# Shaping a nanobody against an HPt domain

A tyrosine stands out among the leucines and isoleucine on one helical face of our target, an HPt domain-containing protein from Aliidiomarina. Its ring offers a binder a broad nonpolar surface tipped with a hydroxyl group. The structures and binding outcomes described here are all predictions from modeled interfaces, and none is measured.

Target sequence: MQGKDAQLDTELLQQYVEILGKEGIAASFITFESMCPQYLQELHGLMGLENETAIRQCAHKMKGSCRSLGFIRLGQSMEVIEKEQWTMAQLEARVSAWGPMMHEDIAAAKAWLANQT

Starting nanobody: QVQLQESGGGLVQAGGSLRLSCAASGRFDDILLMGWFRKAPGKEREFVAAILVGLDLIYYADSVKGRFAFSRDNAKNTVYLQMNSLKPEDTAVYYCVALVQFEDPSGQPKIHTYWGQGTQVTVSS

Computed backbone of the complex, before any changes:
């Protein structure tokens, strides 16, 4: 079983392949990939307003989307924003790191799926 | 630990409509997916429609797109399948499916697939 720092919940993804097929999961990854820039844009706007409550609510939504597709560490990073204490500097550093990590983990998910028979 | 109860099946003439429902009950941490499969005699079980709950993203098999509409009532842990423009080839036992997450006693997340007992849909010509 993968820990909190793992990229992917492959057990979950395997069950999705059984239920939805590889094409269904591929479509889900495309949908998630299209949602992420919108989430980041919303989050950056809220950071500019320093609206902590709305920032945490946005992180909650992002966390749910991540976990529903087995993106473990992406979801864990949003849970930190949602539930823990942070400074604006810490928040900005975390959000800046999330974007590259998201691209890496989506690529890993697509590669994982390509290797399923 | 989790029970899925389908209802709403029956006999209908071609071109008619039926609405299936599936209620989930019992103890679980999260429902990750709910959906519908169908099984006709002599055929393999076929995907019909499902929702990925965290993305609120609904999927349909090509054979039912435009005719079937999936919806969900979060408050009741219930999903519905509105089946319109029914054809004889839609005749099957329809099964609700749910992919549910639990934590085991050691705190590790475990994922289980649950199936309902099925509801018969018969479309006469």
């Amino acid at each position: 079983m993968q820990g909190k720092d793992a990229q992917l919940d492959t057990e979950l993804l395997q069950q999705y392949v059984e239920i939805l097929g590889k094409e269904g999961i591929a479509a889900s990854f495309i949908t998630f990939e299209s949602m992420c820039p919108q989430y980041l844009q919303e989050l950056h706007g809220l950071m500019g307003l320093e609206n902590e409550t709305a920032i945490r609510q946005c992180a909650h939504k992002m966390k749910g989307s991540c976990r529903s597709l087995g993106f473990i560490r992406l979801g864990q990073s949003m849970e930190v924003i949602e539930k823990e204490q942070w400074t604006m500097a810490q928040l900005e550093a975390r959000v800046s790191a999330w974007g590259p990590m998201m691209h890496e983990d989506i690529a890993a998910a697509k590669a994982w799926l390509a290797n399923q028979t | 630990q989790v029970q899925l109860q389908e209802s709403g099946g029956g006999l209908v003439q071609a071109g008619g409509s039926l609405r299936l429902s599936c209620a989930a009950s019992g103890r679980f941490d999260d429902i990750l997916l709910m959906g519908w499969f169908r099984k006709a005699p002599g055929k393999e079980r076929e995907f019909v429609a499902a929702i990925l709950v965290g993305l609120d993203l609904i999927y349909y098999a090509d054979s039912v797109k435009g005719r079937f509409a999936f919806s969900r009532d979060n408050a009741k842990n219930t999903v519905y399948l509105q089946m319109n423009s029914l054809k004889p080839e839609d005749t099957a036992v329809y099964y609700c499916v749910a992919l549910v997450q639990f934590e085991d006693p050691s705190g590790q997340p475990k994922i289980h697939t649950y199936w309902g007992q099925g509801t018969q849909v018969t479309v006469s010509s």

Residues are numbered sequentially along each chain, without an antibody numbering scheme. The tyrosine is target Y16, which lies with L12, Q15, I19 and L20 in a patch covered by the nanobody's CDR1, CDR3, L52 and framework residues F37 and F47. The rest of CDR2 reaches toward target S28, T31, M35, S65 and L69.

Every edit is made in the nanobody. Each mutant is compared with the parent sequence, meaning the best design up to that point.

## 1. L57→F

L57, in CDR2, rests against target T31. With phenylalanine here, predicted affinity rises sharply, and the mutant becomes the parent sequence.

The ring keeps T31 and adds target A27 and S28. Nearby, binder L55 gains target S28 and T31, and binder Y59 gains A27, though a few other contacts are lost. Small side chains leave this stretch of helix fairly open, which probably suits a broad, flat ring.

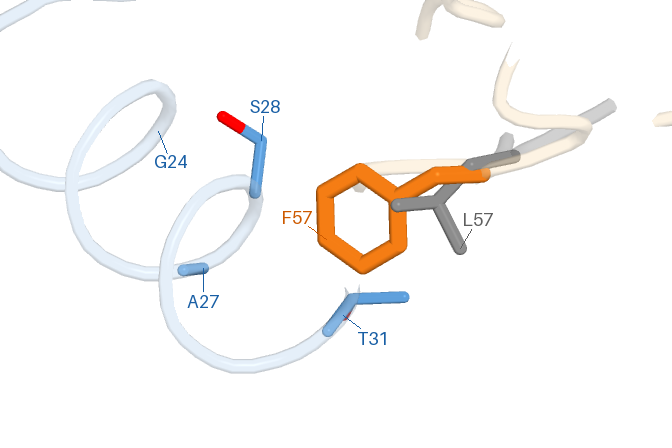
Binder L57→F is shown with target A27, S28 and T31, with the old side chain gray, the new one orange and target residues blue. These views use one predicted model apiece and draw its polar contacts as dashes; the text follows the consensus of the predictions, so the two can differ.

## 2. L52→Y

L52, in CDR2, touches target Y16 and L20. The tyrosine mutant is a poorer predicted binder and is set aside.

The ring keeps both partners, adds target I25, S28 and L69, and hydrogen-bonds to the backbone of target G24. However, binder L33 loses target I19, and binder L99 loses target Q15. The extra bulk may disturb neighboring packing by more than the new contacts repay.

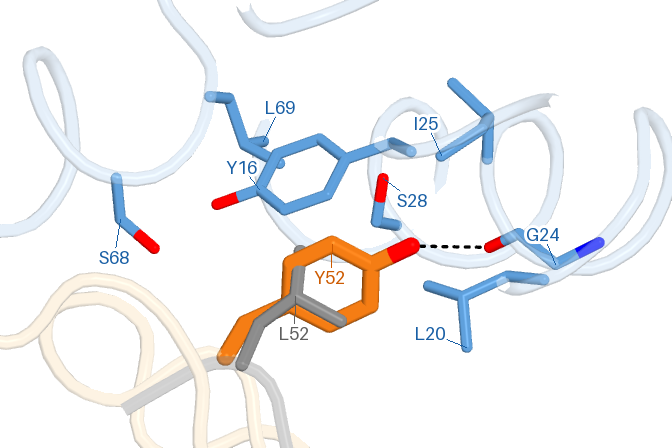
Binder L52→Y is shown among target Y16, L20, G24, I25, S28 and L69.

## 3. Y59→L

Y59, also in CDR2, lies over target G24 and A27. Leucine reduces predicted binding, so tyrosine stays.

The new side chain meets target L20 and G24 but no longer reaches A27. Glycine and alanine leave a shallow surface, which a branched side chain probably covers less well than a ring.

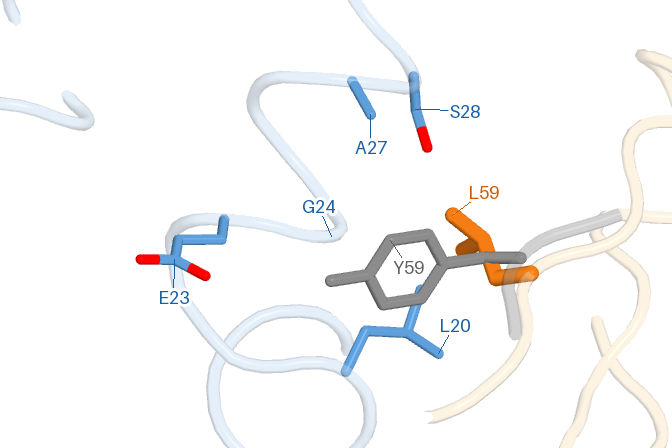
Binder L59 and the tyrosine it replaces appear beside target L20, G24 and A27.

## 4. L32→V, L33→D and Y59→R

In CDR1, L32 grazes target L12 and Y16, while L33 sits against target Y16, I19 and L20. Y59 covers target G24 and A27. Predicted affinity falls steeply with these edits, and none is kept.

The nanobody shifts position. V32 meets target S68, R59 hydrogen-bonds to target S28, and D33 hydrogen-bonds to Y16 but gives up I19 and L20. Putting a charge against that greasy patch is a plausible cost, although the edits cannot be judged separately.

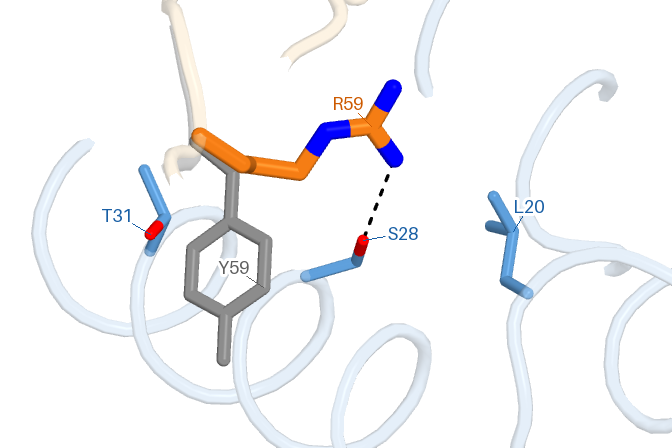
Binder Y59→R is shown near target L20, S28 and T31, with the old binder laid onto the new pose.

## 5. G54→N

G54, in CDR2, makes a backbone hydrogen bond to target S65. Asparagine leaves predicted binding essentially unchanged, and the parent sequence stands.

N54 leans on target S68 in place of that bond. Elsewhere, binder T113 gains a hydrogen bond to target Q15, while binder L55 and Y59 lose some packing. These changes may roughly cancel.

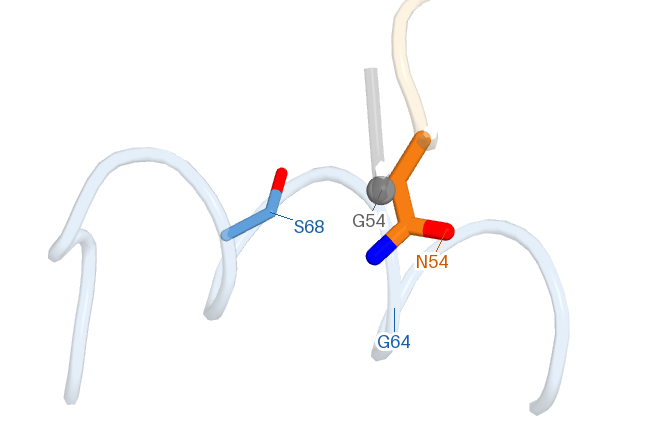
Binder G54→N is drawn with target G64 and S68.

## 6. Y59→W

The ring of Y59 spans target G24 and A27. Tryptophan is predicted to be tolerated, with no clear gain, so it is not adopted.

It preserves both contacts and extends to target L20 and E23. Together with the leucine result, this suggests that an aromatic face reaching A27 is useful, while further area adds little.

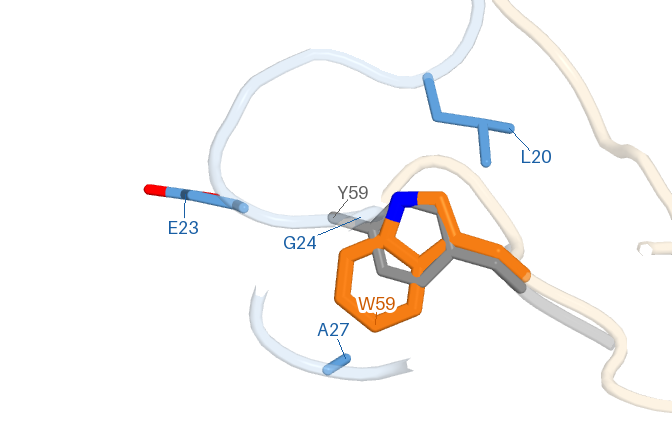
Binder Y59→W appears with target L20, E23, G24 and A27.

## 7. L55→F

L55, in CDR2, nestles among target S28, T31, F32, M35 and L69, and its backbone hydrogen-bonds to target S68. Phenylalanine is predicted to be highly damaging and is rejected.

The ring retains most of these partners and adds target S65, but loses S28 and the backbone bond. This recess between helices may be too tight to take a rigid ring without displacing the loop.

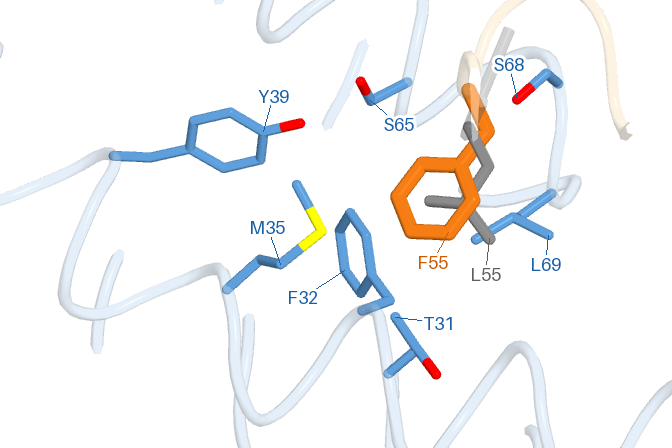
Binder L55→F is shown among target T31, F32, M35, S65, S68 and L69.

## 8. L55→Y, Q108→W and P109→Y

L55 fills the recess beside target M35 and L69. In CDR3, Q108 touches target M1, and P109 only brushes it. This mutant is a far poorer predicted binder and goes no further.

The model cannot place it reliably on the target, so there are no new contacts to interpret. Another ring at position 55 is a reasonable suspect, but the CDR3 edits may contribute too.

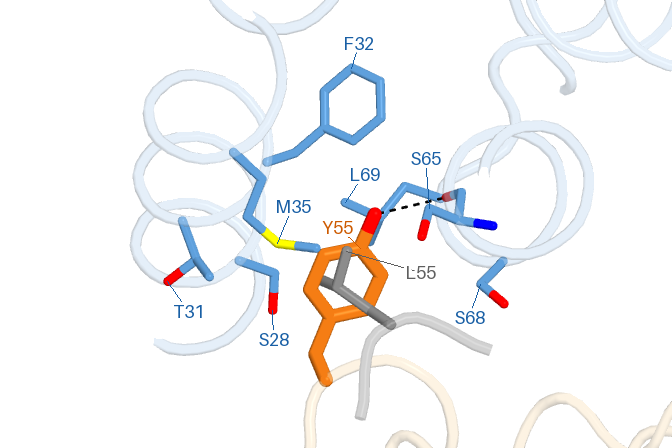
This view of binder L55→Y includes target S28, T31, F32, M35 and L69.

## 9. F57→M

F57 covers target A27, S28 and T31. Predicted binding is greatly reduced with methionine, and phenylalanine remains.

M57 reaches S28 and T31 but misses A27. Binder Y59 also loses A27, and binder L55 loses T31, undoing much of the arrangement seen in mutant 1. A flexible chain probably supports this cluster less well than the ring does.

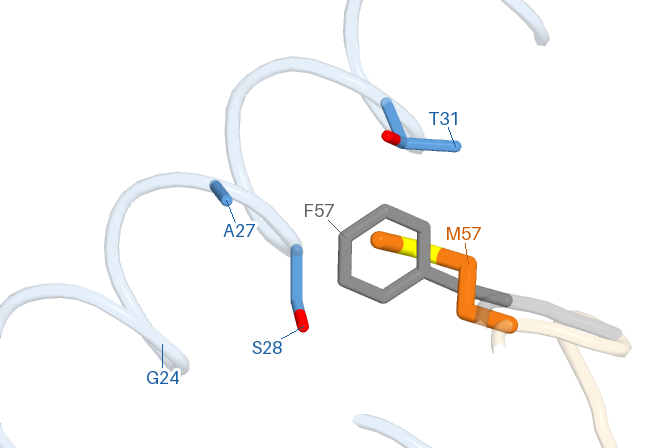
Binder F57→M is drawn beside target A27, S28 and T31.

## 10. L55→W

L55 is enclosed by target S28, T31, F32, M35 and L69. Tryptophan causes a large fall in predicted affinity and is discarded.

No dependable bound arrangement emerges. Because this edit stands alone, it strengthens the inference from phenylalanine that the recess has little room for aromatic side chains.

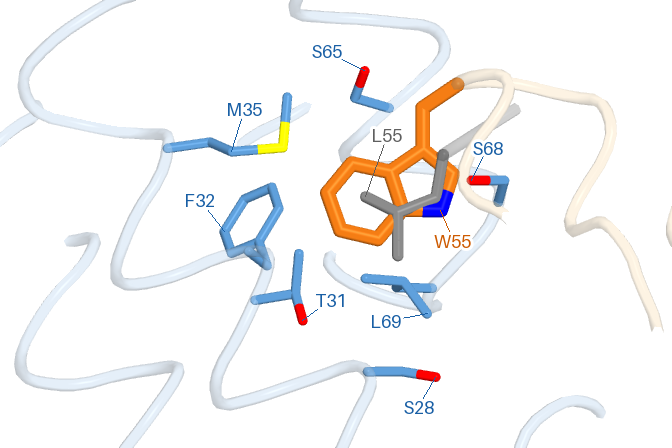
The close-up of binder L55→W includes target S28, T31, F32, M35 and L69.

## 11. F57→L, E103→R and S106→G

F57 lies across target A27, S28 and T31, whereas E103 and S106, in CDR3, have no lasting target contact. The combination is predicted to be very damaging, and the parent sequence is retained.

L57 misses A27, as it did in the starting design. R103 brings a positive charge close to target R67, and G106 makes no consistent contact. Lost packing and charge repulsion could each play a part.

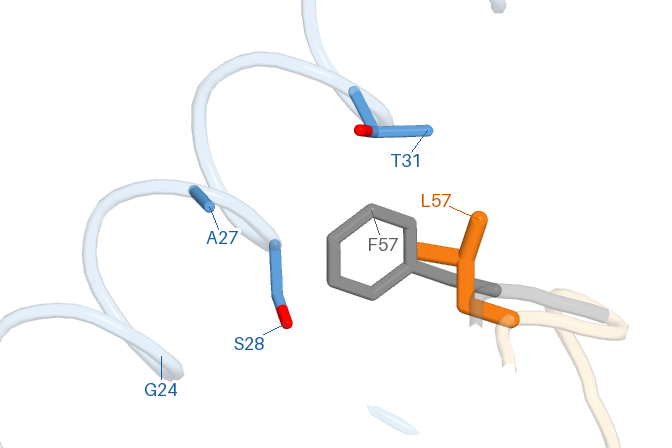
Binder F57→L is shown with target A27, S28 and T31.

## 12. I111→S

I111, in CDR3, leans against target L12. Serine improves predicted binding, and this mutant becomes the parent sequence.

S111 gives up L12 and hydrogen-bonds to target Q15 through both its side chain and its backbone. Glutamine's amide can donate and accept hydrogen bonds, so a small polar partner probably suits this edge of the site better than a bulky nonpolar one.

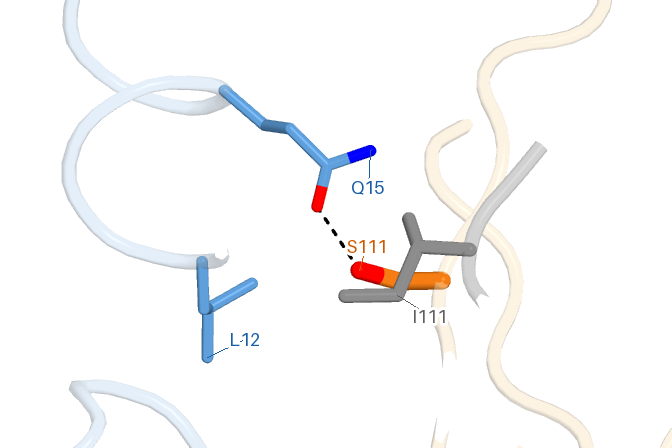
Binder I111→S appears next to target L12 and Q15.

## 13. G54→S, F57→Y and L99→R

G54 bonds through its backbone to target S65, and F57 covers target A27, S28 and T31. L99, in CDR3, contacts target Q15, Y16 and I19. Predicted affinity drops a long way, and all these edits are abandoned.

The mutant's placement is too uncertain to reveal a cause. Arginine would bring charge into the largely nonpolar patch around Y16, but its effect is not isolated here.

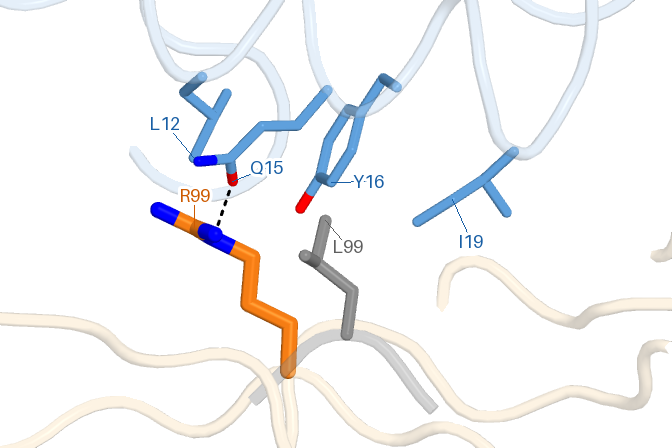
The view of binder L99→R includes target L12, Q15, Y16 and I19.

## 14. L52→V, L55→I and K110→Q

L52 touches target Y16 and L20, while L55 now contacts target S28, F32, M35, S65 and L69. K110, in CDR3, skims target E11. Together the edits are predicted to be advantageous, and all pass into the parent sequence.

V52 keeps Y16 and releases L20. I55 trades target F32 for T31, and Q110 only brushes target M1. Compact branched side chains may let CDR2 settle more comfortably, but no single edit can take the credit.

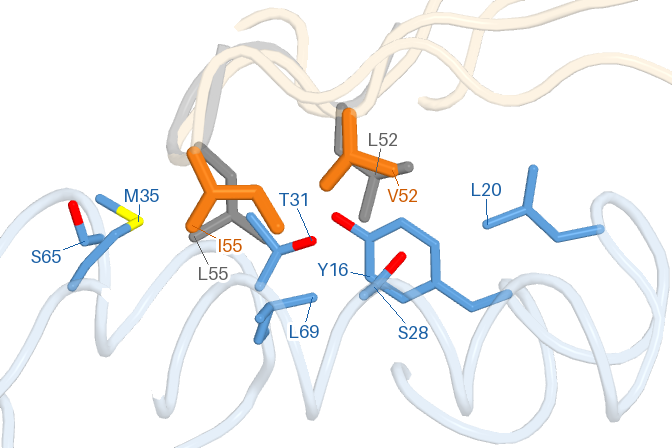
Binder L52→V and L55→I are shown with target Y16, L20, S28, T31, M35, S65 and L69.

## 15. G54→F, F57→L and H112→R

G54 hydrogen-bonds to target S65, F57 rests on target A27, S28 and T31, and H112, in CDR3, grazes target Q15. Predicted binding is about the same, so the edits are not carried forward.

F54 keeps the backbone bond and adds packing against target G64, S65 and S68, while R112 remains peripheral. This time L57 does reach A27. Either that coverage or the new ring at 54 may explain why losing F57 carries no net cost here.

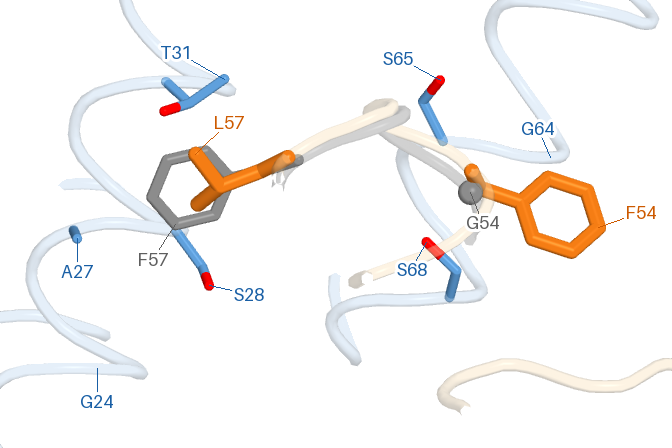
Binder G54→F and F57→L appear with target A27, S28, T31, G64, S65 and S68.

## 16. L32→F

Binder L32 touches target L12. Predicted affinity holds level with phenylalanine, and leucine stays.

The ring keeps L12 and adds target S68, while binder S111 loses its backbone bond to target Q15. The position seems to have spare room, but the gain and loss may offset each other.

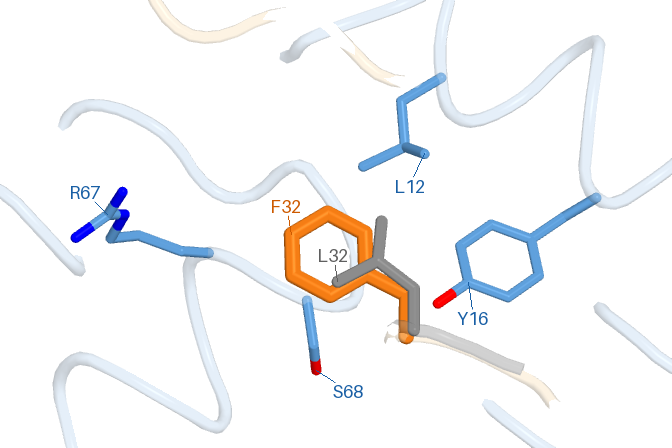
Binder L32→F is drawn with target L12, Y16, R67 and S68.

## 17. L33→F, F57→S and Q110→F

L33 lies against target Y16, I19 and L20, F57 spans target A27, S28 and T31, and Q110 skims target M1. The result is a much poorer predicted binder, which is not kept.

F33 loses L20, S57 scarcely reaches T31, and F110 finds no regular partner. Binder Y59 also slips off A27. Uncovering that helix is a likely cost, though the other edits may add to it.

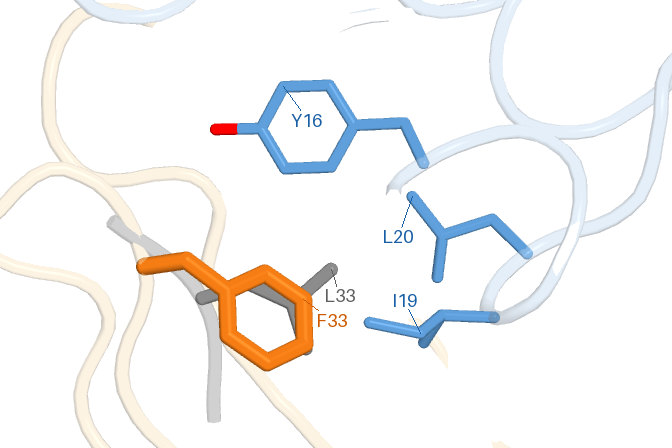
Binder L33→F is shown beside target Y16, I19 and L20.

## 18. V52→Y, P109→K and T113→P

V52 contacts target Y16. In CDR3, P109 has no persistent partner, and T113 lightly touches target Q15 and I19. Predicted binding is reduced, leaving the parent sequence in place.

Y52 spreads over target Y16, L20, I25, S28 and L69 and hydrogen-bonds to the backbone of G24 and I25. K109 and P113 add nothing new. The contacts alone do not explain the decline, but it echoes mutant 2, where tyrosine was the only edit.

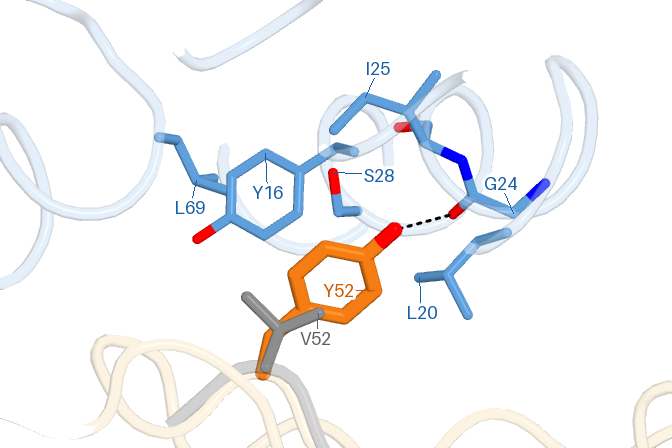
Binder V52→Y appears among target Y16, L20, G24, I25, S28 and L69.

## What the target favors

The best design is mutant 14, which carries L52→V, L55→I, L57→F, K110→Q and I111→S. It is a far better predicted binder than the starting nanobody, and its interface is modeled with confidence.

Final sequence: QVQLQESGGGLVQAGGSLRLSCAASGRFDDILLMGWFRKAPGKEREFVAAIVVGIDFIYYADSVKGRFAFSRDNAKNTVYLQMNSLKPEDTAVYYCVALVQFEDPSGQPQSHTYWGQGTQVTVSS

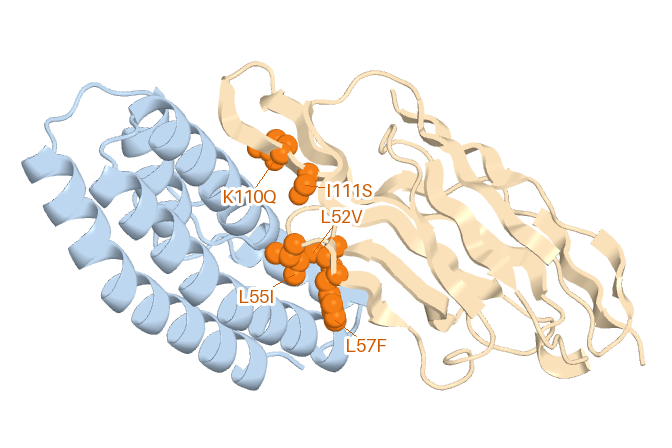
The whole final complex is shown with the target pale blue, the binder pale orange and the side chains that differ from the start as orange spheres.

The predictions favor nonpolar cover for target Y16, I19 and L20, supplied by binder L33, F37, F47, V52 and L99. At the edge of this patch, they favor a small hydrogen-bonding residue at binder position 111, facing target Q15.

In CDR2, the preferred shape depends on the surface beneath. The open helix from target G24 to T31 suits phenylalanine at binder position 57 and tyrosine or tryptophan at 59, with coverage of target A27 a recurring feature. The recess by target M35 and L69 suits leucine or isoleucine at 55, and position 52 does well with valine or leucine. Binder positions 32 and 54 are more permissive.

The predictions argue against rings at 55, tyrosine at 52, methionine at 57 and leucine at 59. Charges at 33 or 99, and a positive charge near target R67, also look unfavorable, though that evidence comes only from combined edits. Additional contacts alone do not ensure better predicted binding.